The target is Holliday junction branch migration complex subunit RuvA from Flavobacterium psychrophilum.

Target sequence: MIAHIQGKLVEKSPTEVVIDCNGVGYHVNISLHTYGLLPTTDFVKLFTHLIIKEDSHSLYGFAEKSEKEIFKLLISVSGIGANIARTMLSSIEPKQIINAIGSGDVGTIQSIKGIGVKTAQRTIIDLKEKVLKLYDLDQVSISQSNTNKDEALSALEVLGFIRKSAEKVVEKIVATMPDATVETIIKQALKNL

Starting nanobody, numbered sequentially along the chain: QVQLVESGGGLVQAGGSLRLSCAASGRTSDINGIGWFRQAPGKEREFVAAINWSSGSTYYADSVKGRFTISRDNAKNTVYLQMNSLKPEDTAVYYCAAFVRNRDSRSENGIEIYWGQGTQVTVSS

All structures and outcomes here are computational predictions, judged at the binding interface, not measurements.

The first step changes the binder's isoleucine 111, a CDR3 residue resting on target Phe161, to valine. Predicted binding is essentially unchanged, and the parent sequence keeps isoleucine. Valine still reaches Phe161, so the extra methyl group appears to add little.

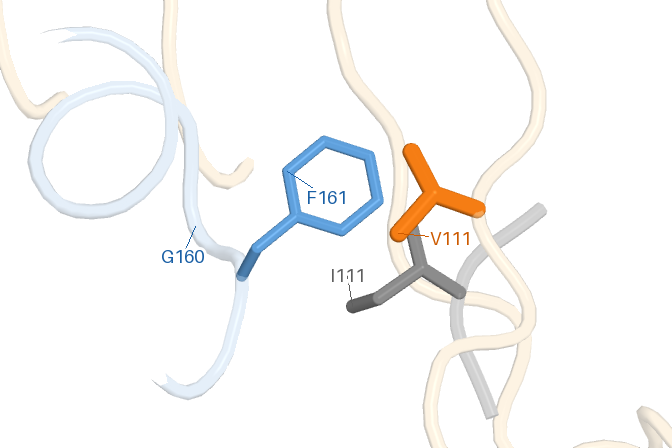
Isoleucine 111 to valine, with the old side chain in gray, the new one in orange, and target Gly160 and Phe161 in blue. Dashes in these pictures mark polar contacts in a single prediction; the text follows the consensus of the predictions, so the two can differ.

Phenylalanine 99 to leucine alters a CDR3 residue lying against target Leu159, Phe161 and Leu190. The variant is predicted to bind worse and is set aside. It has no reliable placement on the target, but leucine plausibly covers this hydrophobic patch less fully than a ring.

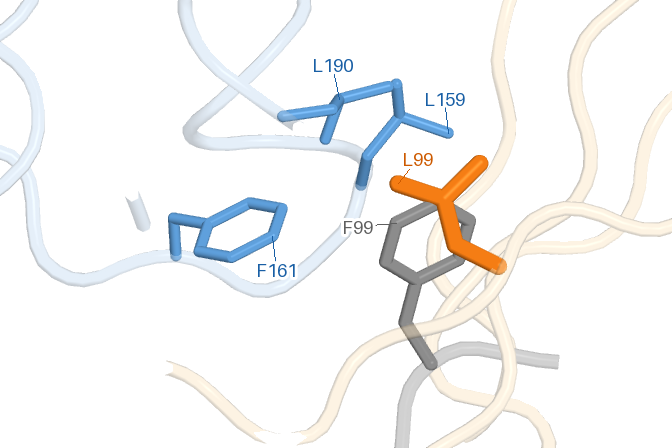
Phenylalanine 99 to leucine, beside target Leu159, Phe161 and Leu190.

In CDR1, asparagine 32 to phenylalanine replaces a residue touching target Gly160. The computed result is a loss relative to the parent sequence, so asparagine stays. The binding geometry becomes uncertain, and the ring may be too bulky beside this target loop.

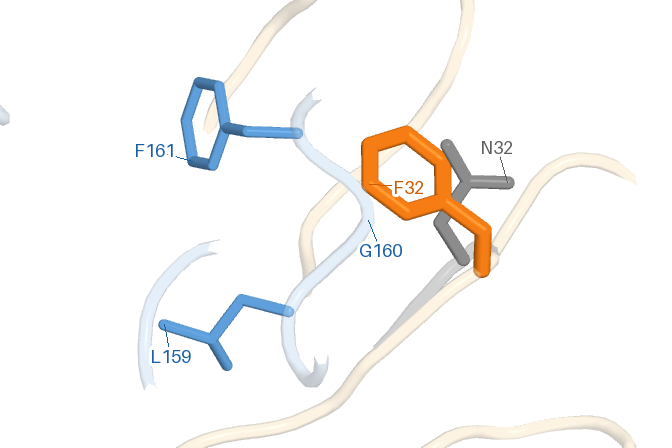
Asparagine 32 to phenylalanine, overlaid on the parent pose near target Leu159, Gly160 and Phe161.

The next step pairs glycine 35 to methionine with phenylalanine 99 to arginine. Gly35, in CDR1, only grazes target Leu159, while Phe99 meets target Leu159, Phe161 and Leu190. Predicted binding is reduced, and neither change is kept. No dependable arrangement emerges. A charge in a hydrophobic patch is a likely cost, but its effect cannot be separated from the methionine's.

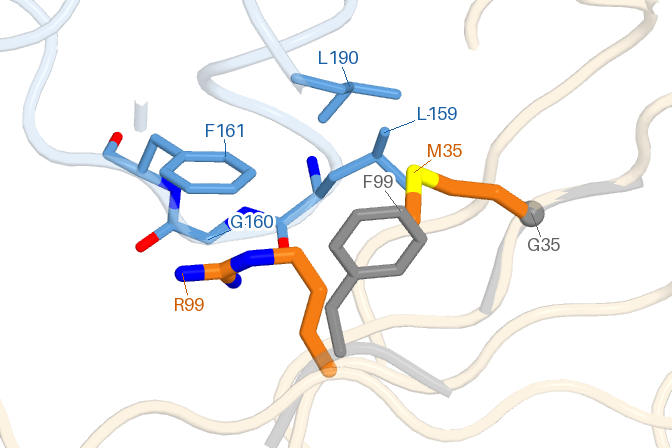
Glycine 35 to methionine and phenylalanine 99 to arginine, overlaid on the parent pose near target Leu159, Phe161 and Leu190.

Serine 107 to aspartate changes a CDR3 residue that hydrogen-bonds to the backbone of target Leu193. The variant is expected to bind about as well, and serine remains. Aspartate makes no consistent target contact, which suggests the hydrogen bond matters little.

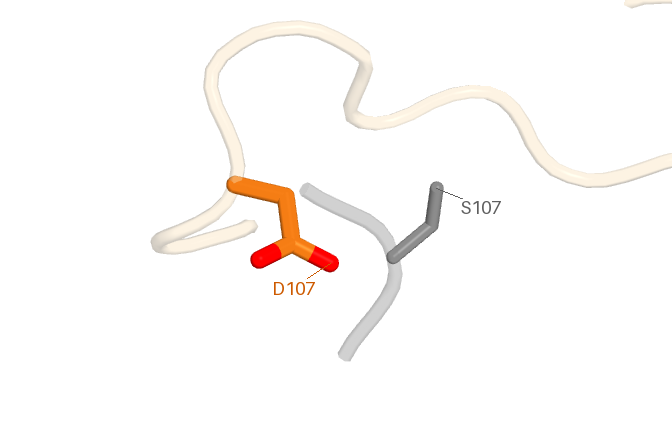
Serine 107 to aspartate, with the parent overlaid on the new pose and no target residue near enough to show.

Tyrosine 59 to phenylalanine removes a hydroxyl from CDR2. The tyrosine hydrogen-bonds to target Glu151 and lies along the helix at Glu151, Ser154 and Ala155. The prediction is a gain, and this variant becomes the parent sequence. Phenylalanine loses the hydrogen bond, keeps the helix contacts and reaches target Val182. Nonpolar packing may be worth more here than a bond that competes with water.

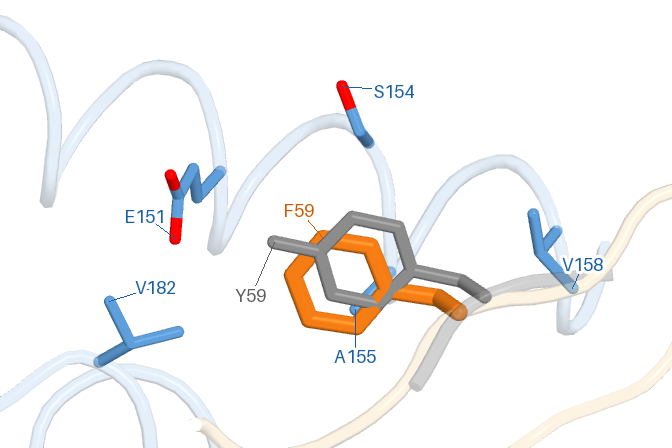
Tyrosine 59 to phenylalanine, with target Glu151, Ser154, Ala155, Val158 and Val182.

Also in CDR2, alanine 50 to methionine lengthens a side chain touching target Leu159. Modelled binding improves, and the change is carried forward. Methionine reaches target Val158 as well as Leu159, and the binder shifts. In its framework, Phe37 moves from target Leu190 to Glu183, Arg45 forms a salt bridge with target Glu183, and Glu44 trades its salt bridge with target Lys187 for contact with Thr181. Binder Asn32 leaves target Gly160. Better hydrophobic filling probably helps, though the rearrangement may contribute too.

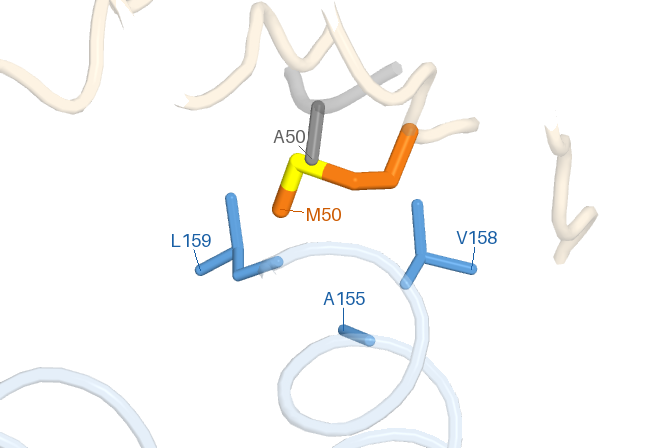
Alanine 50 to methionine, with target Ala155, Val158 and Leu159.

Asparagine 32 to isoleucine replaces a residue that now hydrogen-bonds to the backbone of target Leu159. The variant is predicted to bind better and becomes the parent sequence. Isoleucine exchanges that bond for packing against Leu159. A moderately sized aliphatic group seems to suit this spot, although the unfavorable phenylalanine was tried before the binder shifted.

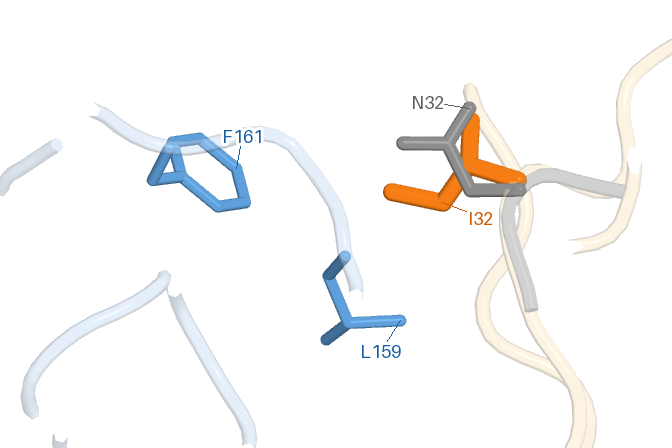
Asparagine 32 to isoleucine, beside target Leu159 and Phe161.

Isoleucine 113 to asparagine alters a CDR3 residue leaning on target Lys187. The computed result is a large loss, and isoleucine is retained. The variant cannot be placed with confidence. Lysine has a long hydrocarbon stem, which isoleucine probably covers better than a polar amide can.

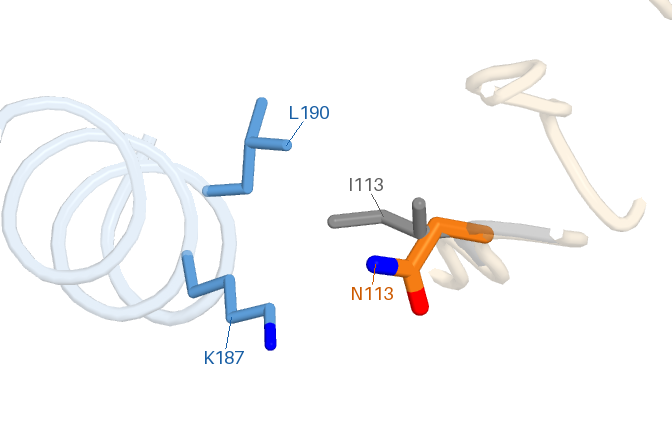
Isoleucine 113 to asparagine, overlaid on the parent pose near target Lys187 and Leu190.

Threonine 58 to phenylalanine comes together with phenylalanine 59 to threonine. Thr58 only brushes target Val158, while Phe59 now rests on target Glu151 and Ser154. Predicted binding improves, and both changes enter the parent sequence. Phe58 remains at the fringe of Val158, Thr59 meets target Ser154, Ala155 and Val158, and binder Met50 gains target Ala155. A smaller residue at 59 may let CDR2 settle against the helix, but neither change can be credited alone.

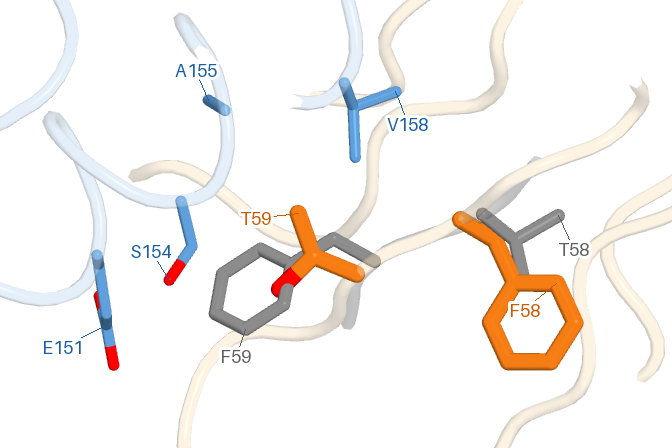
Threonine 58 to phenylalanine and phenylalanine 59 to threonine, with target Glu151, Ser154, Ala155 and Val158.

Serine 57 to phenylalanine enlarges another CDR2 residue that scarcely reaches target Val158. The variant is expected to bind about as well, so serine stays. The ring does lie against Val158, and the contacts leave the lack of benefit unexplained.

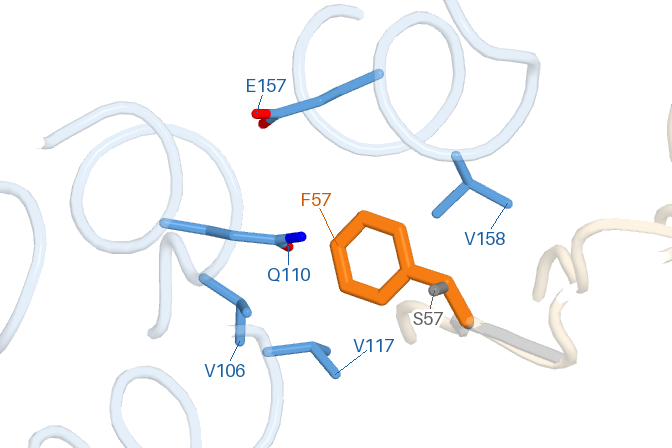
Serine 57 to phenylalanine, with the parent overlaid on the new pose near target Val106, Gln110, Val117, Glu157 and Val158.

Threonine 59 to leucine changes the residue seated on target Ser154, Ala155 and Val158. The prediction is a loss relative to the parent sequence, which keeps threonine. Leucine holds Ser154 and Ala155 but loses Val158. Elsewhere, binder Phe47 loses target Ala155, while binder Ile113 gains target Leu190. The longer side chain may fit the helix less closely.

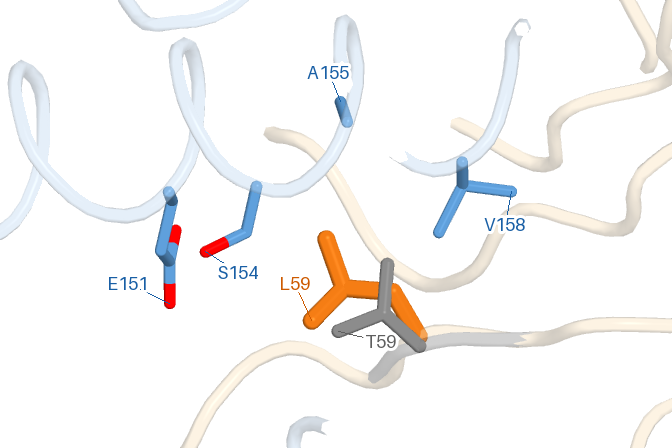
Threonine 59 to leucine, with the parent overlaid on the new pose near target Glu151, Ser154, Ala155 and Val158.

Phenylalanine 58 to tyrosine adds a hydroxyl to a ring that just skims target Val158. Computed binding is about the same, and phenylalanine remains. Tyrosine is equally peripheral, so its hydroxyl probably has little to engage.

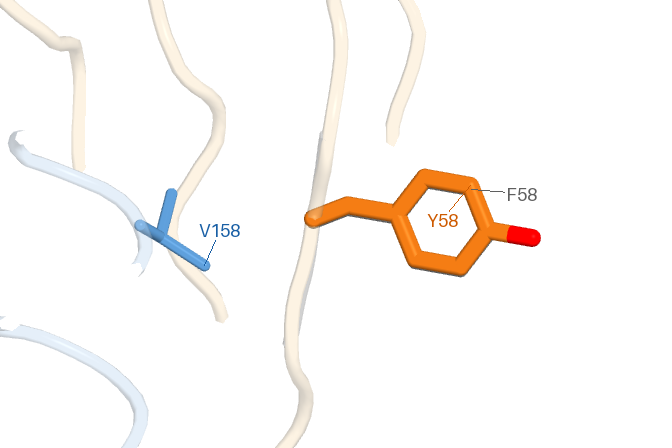
Phenylalanine 58 to tyrosine, beside target Val158.

Another step combines threonine 59 to tyrosine with isoleucine 113 to arginine. Thr59 contacts target Ser154, Ala155 and Val158, and Ile113 contacts target Lys187. The variant is predicted to bind far worse, and both changes are dropped. No trustworthy pose results. Tyrosine could crowd the helix and arginine could repel Lys187, but their shares of the loss are unknown.

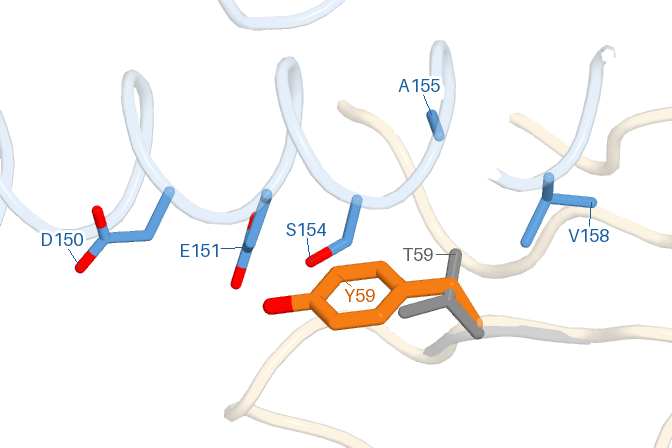
Threonine 59 to tyrosine, overlaid on the parent pose near target Asp150, Glu151, Ser154, Ala155 and Val158.

Threonine 59 to tryptophan, made alone, again replaces the residue touching target Ser154, Ala155 and Val158. The modelled result is a loss, and threonine stays. Tryptophan keeps only Ser154. As with leucine, a larger side chain touches less of the helix, suggesting that room is limited in this pose.

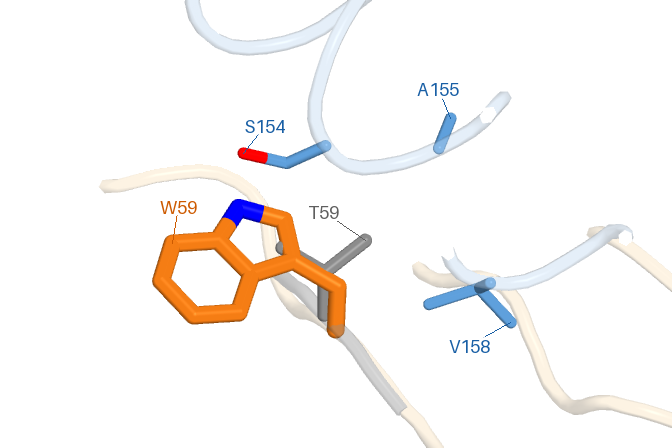
Threonine 59 to tryptophan, with target Ser154, Ala155 and Val158.

In CDR1, glycine 33 to proline changes a residue in marginal contact with target Leu159. Predicted binding is sharply reduced, and glycine is kept. Proline presses against Leu159, and binder Ile32, Met50 and Asn52 gain target Leu190, Ile186 and Leu159, respectively. However, binder Phe47 and Met50 lose target Ala155, and binder Glu44 loses target Thr181. Proline's restricted backbone may distort the loop and unseat the binder, though the contacts alone do not explain so large a drop.

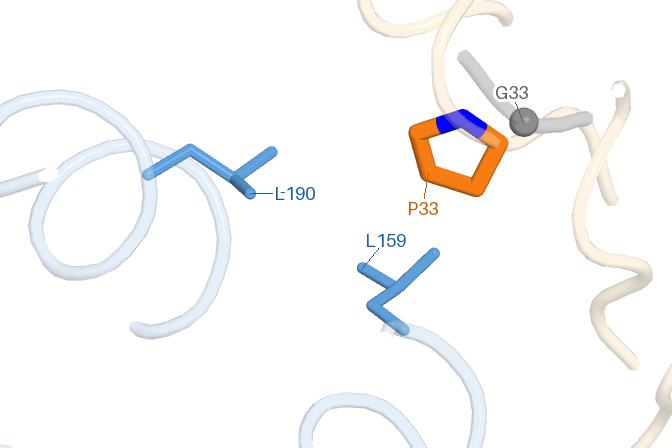
Glycine 33 to proline, with the parent overlaid on the new pose near target Leu159 and Leu190.

Methionine 50 to leucine alters the side chain spanning target Ala155, Val158 and Leu159. The variant is expected to bind about as well, and the parent sequence stands. Leucine makes the same contacts, while binder Ile111 gains target Phe161 and binder Phe47 loses target Ala155. Hydrophobic bulk seems to matter more here than exact shape.

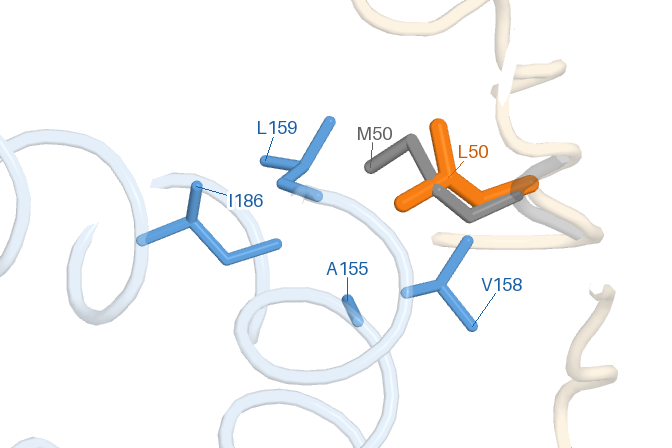
Methionine 50 to leucine, with target Ala155, Val158, Leu159 and Ile186.

The best design carries asparagine 32 to isoleucine, alanine 50 to methionine, threonine 58 to phenylalanine and tyrosine 59 to threonine. It is predicted to bind far better than the starting nanobody, and its interface is modelled with confidence.

Final sequence: QVQLVESGGGLVQAGGSLRLSCAASGRTSDIIGIGWFRQAPGKEREFVAMINWSSGSFTYADSVKGRFTISRDNAKNTVYLQMNSLKPEDTAVYYCAAFVRNRDSRSENGIEIYWGQGTQVTVSS

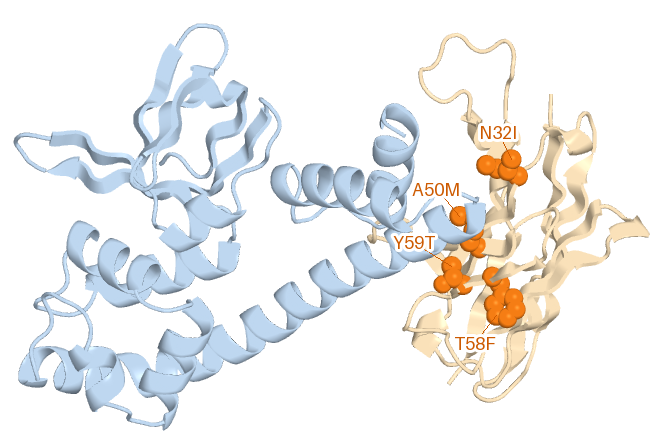
The final complex, with the target in pale blue, the binder in pale orange and side chains that differ from the start as orange spheres.

The predictions favor a binder that covers the target's hydrophobic surface around Ala155, Val158, Leu159, Ile186 and Leu190 with closely fitting, mostly nonpolar side chains. On the binder, that means isoleucine at 32, methionine or leucine at 50, and phenylalanine at 99, plus isoleucine at 113 against target Lys187. A compact threonine is favored at 59, alongside phenylalanine or tyrosine at 58.

Binder Asn52 and Asn109 hydrogen-bond to the target backbone at Val158 and Leu190, respectively. In the framework, Phe37, Arg45 and Trp115 gather around target Glu183, and Phe47 lies on target Glu151, Ala155 and Val182. None of these binder positions is varied, so their importance is inferred from structure alone.

The predictions disfavor leucine or tryptophan in place of Thr59, leucine at 99 and phenylalanine at 32 in the starting design, and especially proline at 33 or polar asparagine at 113. Arginine at 99 or 113 is suspect, though seen only in paired changes. The changes tried at 57, 107 and 111 make little difference, and an added contact does not by itself bring stronger predicted binding.